The target is a bacterial phage ABA sandwich domain-containing protein.

Target sequence: MPTQLYSMIMRDGSRHFGGLPQTRLWYDIRDHTEKLAGAKLTGFVTDHVTEAWIDFEYRGYKFSINDQYGEYWFFVEDPTCPDEILAQVLAHYSLLLEGERDGQ

Starting minibinder: GLYLRLENKKNLRLIVKRMLKRFKEESKGKLQLLANKPDLIEHEFDFDGNKVYVRIDLKEEPPFIVKYVDLRVEVDNEEALERAKRIVEEVLKQ

Every structure here is computed, and each effect reflects how a predicted interface is rated, not a measurement.

What happens with A35→K/H43→L, in the binder's second and third strands? The mutant is predicted to destabilize the complex severely. In the parent, A35 only grazes target M10, while H43 lies against target Y69 and hydrogen-bonds to it. Leucine cannot make that bond, and lysine adds bulk and charge. Either could matter, but the mutant cannot be placed reliably on the target.

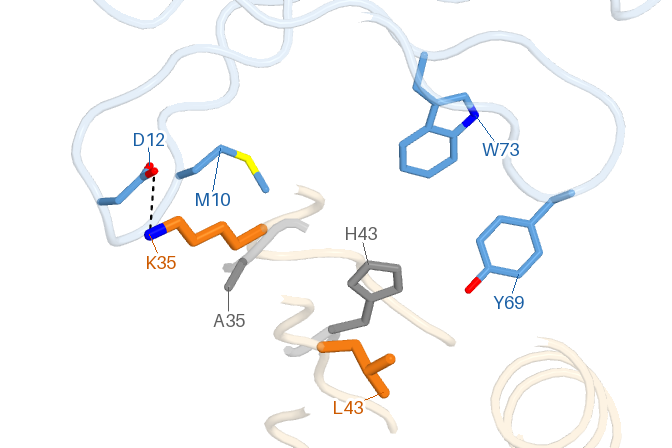
H43→L and A35→K near target M10, D12, Y69 and W73, with old side chains gray, new ones orange and target residues blue. Each close-up shows one of several predicted models, with close polar atoms joined by dashes; a bond that most other predictions lack is treated as absent in the text.

How about K17→S/L31→Q, in the first helix and a loop? This is predicted to be highly deleterious, with no dependable binding mode. Binder K17 runs along target T50 and E51, forms a salt bridge with E51 and hydrogen-bonds to the backbone of D67. Serine lacks the reach and charge for that job, and glutamine makes binder L31's contact with target Y69 more polar.

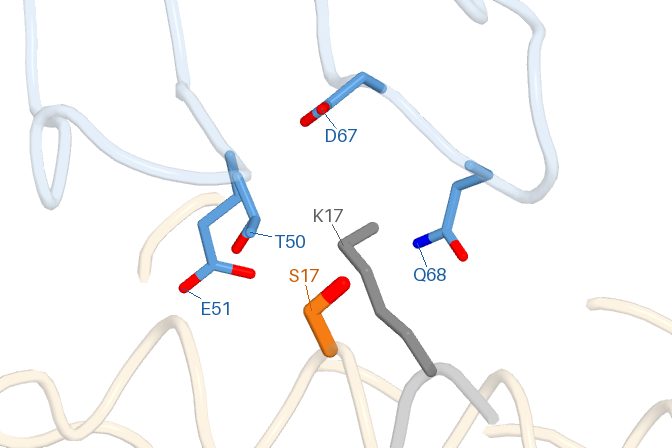
K17→S beside target T50, E51, D67 and Q68.

What does R13→L/E42→V do, in the first helix and third strand? Strong destabilization is predicted, and the binder's position becomes uncertain. Binder R13 normally rests on target T50 and pairs with E51, while binder E42 pairs with target R11. Neither replacement can form a salt bridge, though their separate costs are unknown.

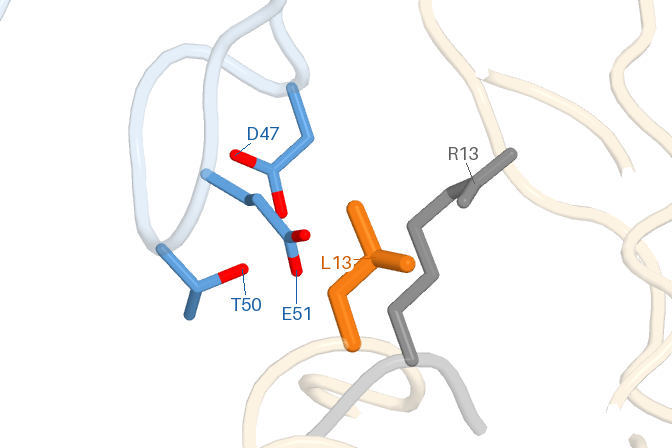
R13→L near target D47, T50 and E51.

Where does L20→Q/L31→V leave the design? It is predicted to destabilize the complex. Both binder leucines lean on target Y69. Q20 keeps that contact and adds a hydrogen bond to target Q68, but V31 only skims M8, Y69 and W73. The new bond may not make up for thinner nonpolar cover around the tyrosine.

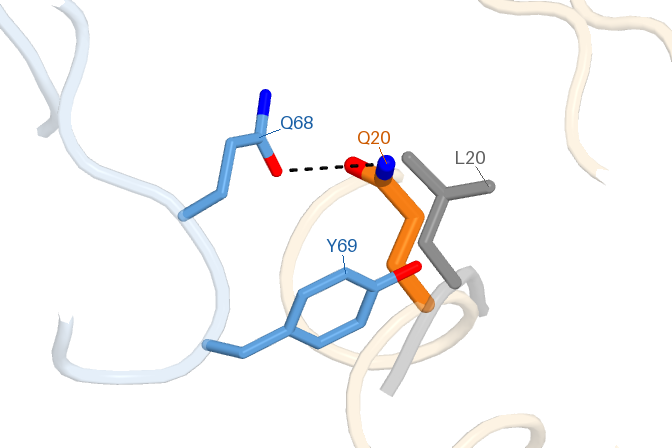
L20→Q with target Q68 and Y69.

And L20→E/L33→A, in the first helix and second strand? The predicted effect is severely deleterious, leaving no trustworthy arrangement to inspect. Binder L33 sits in a largely nonpolar patch of target M8, M10, H16, W73 and F75, which alanine would probably underfill. Glutamate also brings a charge to where binder L20 meets target Y69.

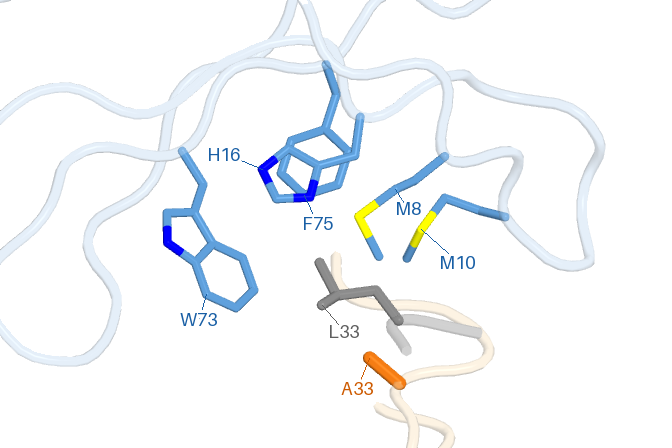
L33→A among target M8, M10, H16, W73 and F75.

What comes of R13→N/K21→N, both in the first helix? The pair is predicted to be deleterious. Binder N13 still touches target T50 and finds a hydrogen bond to D47, but the salt bridge to E51 is gone, as is binder N11's bond to T50. Position 21 hardly reaches target Y69 before or after, so the changes around position 13 are the likelier cause.

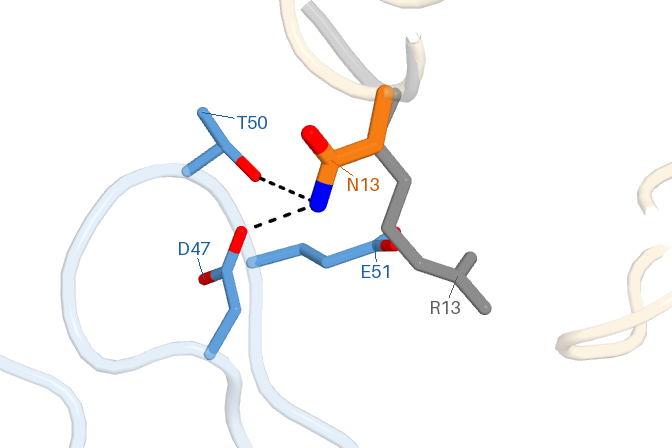
R13→N beside target D47, T50 and E51.

How does K17→A/F64→L fare, in the first helix and a loop? It is predicted to destabilize the complex greatly, and no convincing docking emerges. Alanine cannot supply binder K17's salt bridge or hydrogen bond. Leucine, meanwhile, replaces a ring that spreads across target V45, T46, D47, E51 and W53.

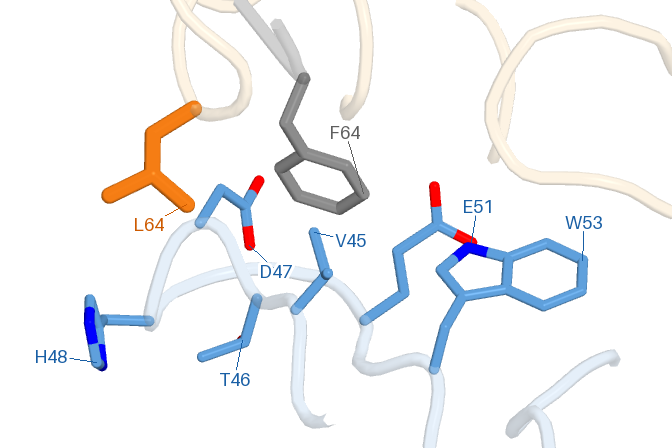
F64→L near target V45, T46, D47, H48, E51 and W53.

What if F64→L comes with a second-strand mutation, as K37→R/F64→L? The mutant is predicted to be deleterious, though less so. Binder position 37 stays positive and at the fringe of the interface. L64 holds on to target V45, T46 and D47 but loses E51 and W53, suggesting that this surface needs the breadth of phenylalanine.

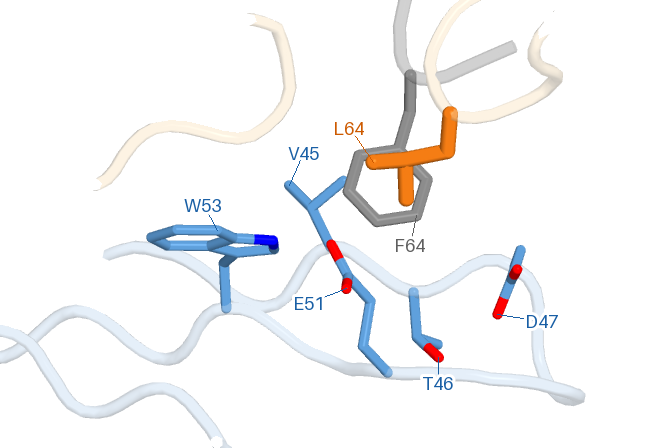
F64→L against target V45, T46, D47, E51 and W53.

What is the effect of P38→W/Y53→E, in a binder loop and the fourth strand? Destabilization is predicted. Binder W38 meets target W53, as proline did. Binder Y53 had no steady partner, and its replacement forms a salt bridge with target R11. However, binder R55 now lies near that same positive charge, and binder N11 and R13 lose their hold on target T50, which may outweigh the gain.

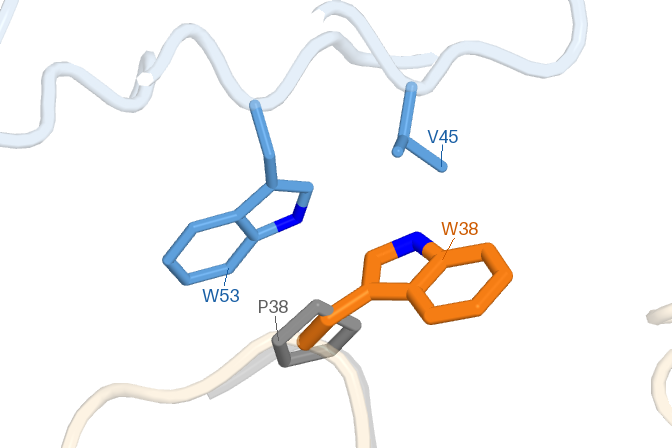
P38→W with target V45 and W53.

How does the complex take L33→Q/E42→Y, in the second and third strands? The prediction is strongly deleterious, with the binder's placement unresolved. Glutamine would put a polar amide among the target's methionines and aromatic rings, a plausible penalty. Tyrosine also swaps the binder's charged partner for target R11 for a bulky neutral ring.

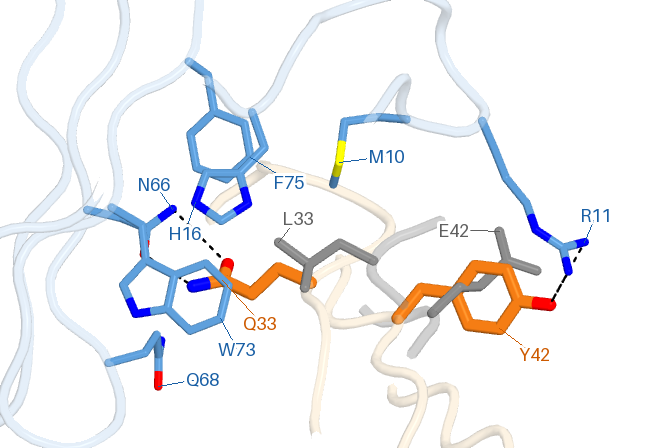
L33→Q and E42→Y near target M10, R11, H16, N66, Q68, W73 and F75.

What about R13→T/Y53→W? This mutant is predicted to destabilize the complex. Binder T13 remains against target T50 and E51 but cannot make the salt bridge, and the binder's new tryptophan merely brushes target R11. Touching this acidic loop seems to be worth less than matching its charge.

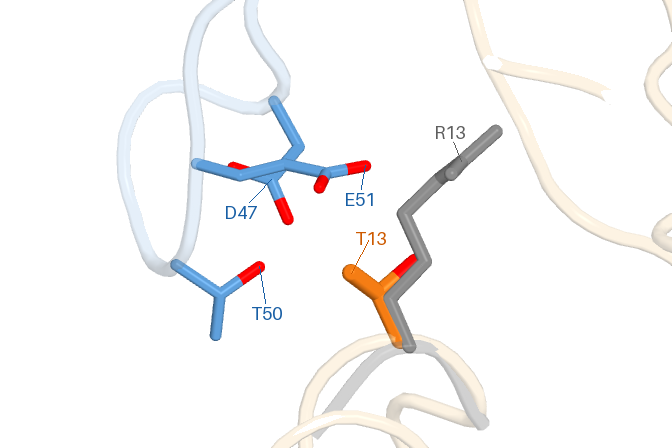
R13→T beside target D47, T50 and E51.

What follows from L34→M/E42→L, in the second and third strands? The pair is predicted to be neutral, so the parent stays. Binder position 34 keeps its backbone hydrogen bond to target R11, and both new side chains settle against that arginine. The salt bridge from binder E42 is therefore dispensable in this setting, perhaps because nonpolar contact along the arginine compensates.

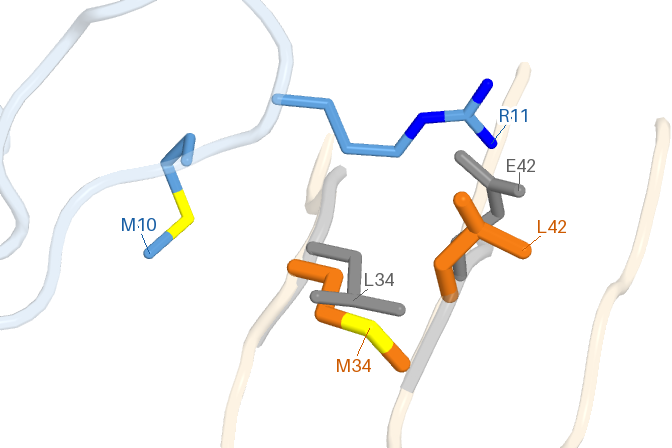
L34→M and E42→L with target M10 and R11.

How does R13→N/K24→I, within the first helix, compare? A large destabilization is predicted, with no reliable model of the complex. Besides giving up binder R13's charge, it replaces K24, whose long chain lies on target Y69. R13→N was less damaging alongside K21→N, hinting that branched isoleucine suits position 24 poorly.

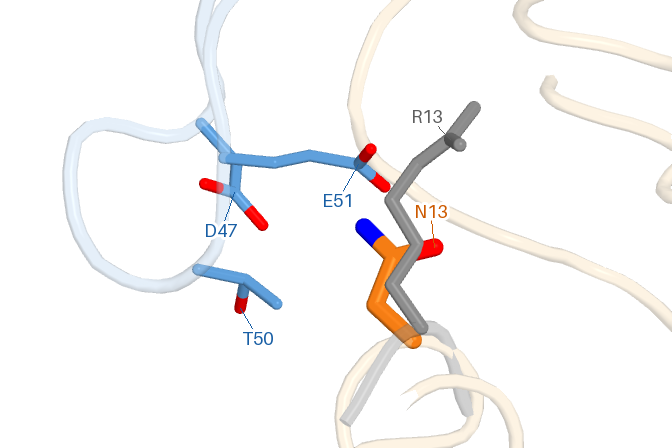
R13→N near target D47, T50 and E51, with the mutant laid onto the parent's pose.

What does Q32→I/F64→H bring? It is predicted to be deleterious. Binder Q32, in the second strand, rests on target M8, which isoleucine scarcely reaches. H64 retains only V45 from the target surface that phenylalanine covered. A smaller, more polar ring appears to be a poor substitute, even with new contacts to target Q68 and W73 elsewhere.

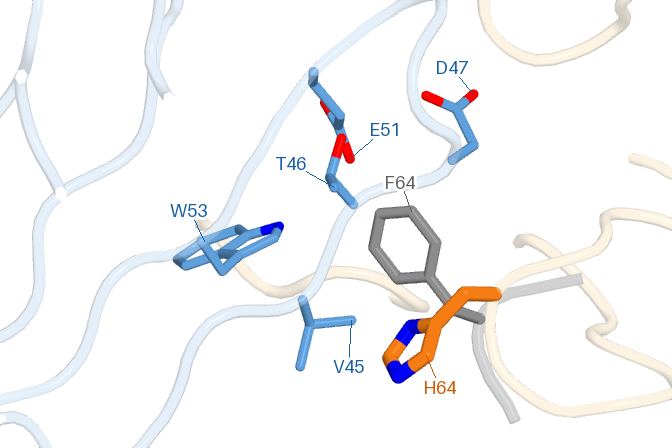
F64→H near target V45, T46, D47, E51 and W53.

And K21→I/A35→Q, in the first helix and second strand? The mutant is predicted to stabilize the complex and becomes the parent. Binder Q35 reaches target D12, where alanine only grazed M10, while I21 stays as marginal to Y69 as lysine was. Binder N36 gains contact with target W73 and E42 nestles against R11, although L33 slips off M8. Glutamine's neutral, polar reach may suit this loop, but neither mutation is tested alone.

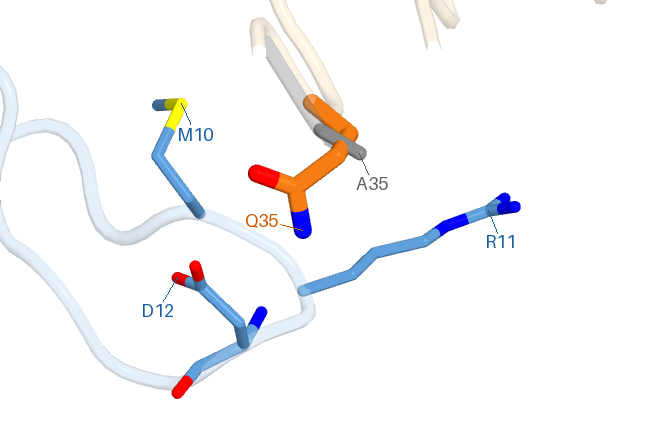
A35→Q beside target M10, R11 and D12.

What does L14→E/E42→D do to this parent? It is predicted to be strongly deleterious. Binder D42 keeps the salt bridge to target R11 but no longer lies along its side chain, and position 14 remains peripheral to target T50. Binder Q35 even gains hydrogen bonds to target D12. The contacts do not explain so large a drop, though E14 may be unwelcome near the target's acidic loop.

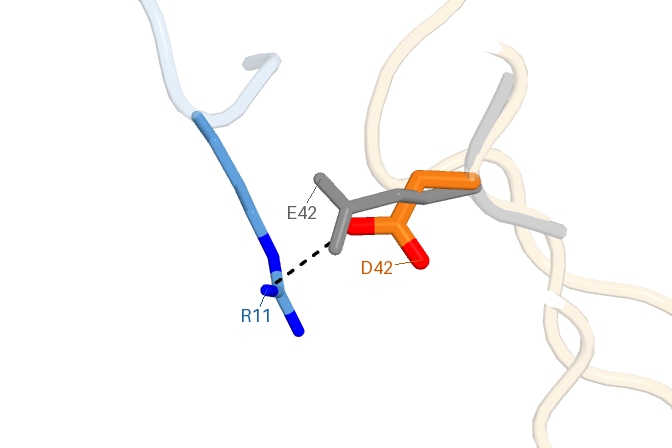
E42→D with target R11.

How does N11→S/L34→A, in a loop and the second strand, turn out? Destabilization is predicted. Binder N11 hydrogen-bonds to target T50, whereas the shorter serine finds no lasting partner. A34 preserves the backbone bond to target R11, so the visible loss is at position 11, although a smaller side chain at 34 might also loosen the binder.

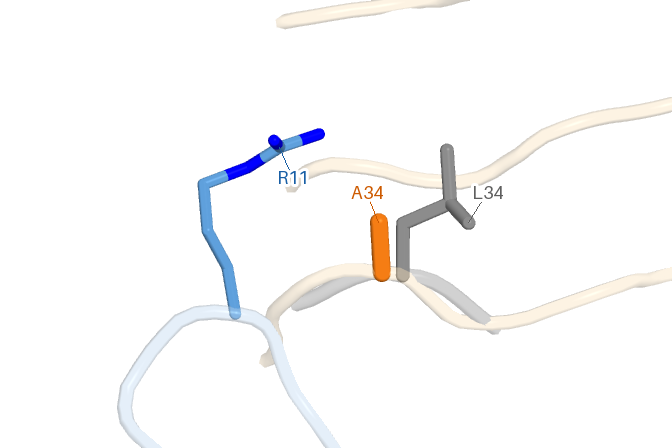
L34→A beside target R11.

What happens with L31→V/L33→P? The pair is predicted to be beneficial and is carried forward. Binder V31 touches target W73 as well as Y69. P33 keeps target M10, H16 and W73, giving up F75 but regaining M8, while binder N36 loses W73. Proline's compact nonpolar ring may fit the patch and stiffen the strand. Because L31→V also appeared in a deleterious mutant, its value may depend on its neighbors.

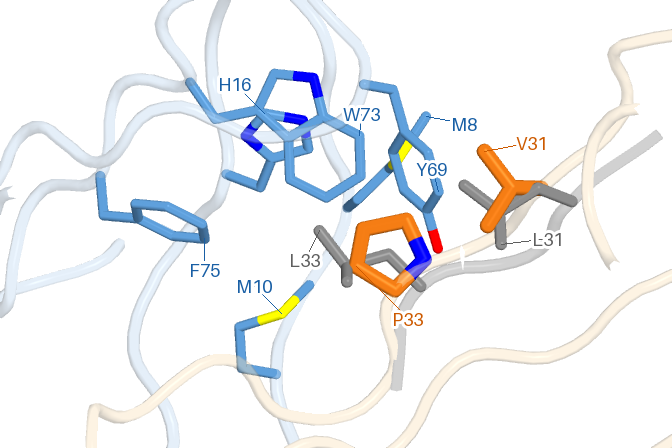
L33→P and L31→V among target M8, M10, H16, Y69, W73 and F75.

The best design overall thus carries K21→I/L31→V/L33→P/A35→Q. Its interface is modelled with confidence, and the complex is predicted to be far more stable than at the start.

Final minibinder: GLYLRLENKKNLRLIVKRMLIRFKEESKGKVQPLQNKPDLIEHEFDFDGNKVYVRIDLKEEPPFIVKYVDLRVEVDNEEALERAKRIVEEVLKQ

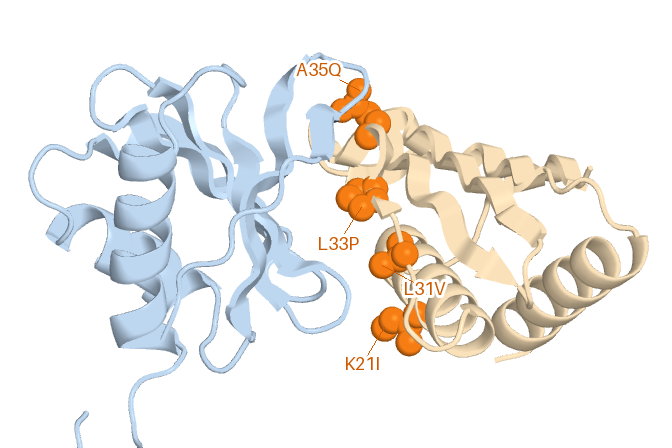
The whole final complex, with the target pale blue, the binder pale orange and side chains that differ from the start as orange spheres.

What, then, does this target want from a binder? With the caution that mutations always came in pairs, the predictions favor long, positive side chains at binder 13 and 17, facing target T50 and E51, supported by a hydrogen bond from N11. They favor a broad aromatic ring at binder 64, across target V45 to D47, E51 and W53. The patch around target M10 and W73 is best met by proline at binder 33, paired with valine at 31, though leucine also serves. Target Y69 is enclosed by binder L20, K24, V31, H43 and F45, with histidine adding a hydrogen bond.

Along the binder's second strand, the favored design keeps the backbone bond from 34 to target R11, the hydrogen bonds from N36 to target N66 and Q68, and Q35 and K37 against target D12. Glutamine at 35 comes with isoleucine at 21. At binder 42, glutamate or, alongside M34, leucine can lie against target R11, so close fit may matter as much as charge.

The predictions argue against shortening or neutralizing binder 13 and 17, shrinking the ring at 64, putting alanine or glutamine at 33, or making 20 and 31 polar. They also warn against trusting a new hydrogen bond or salt bridge when established contacts are lost in exchange.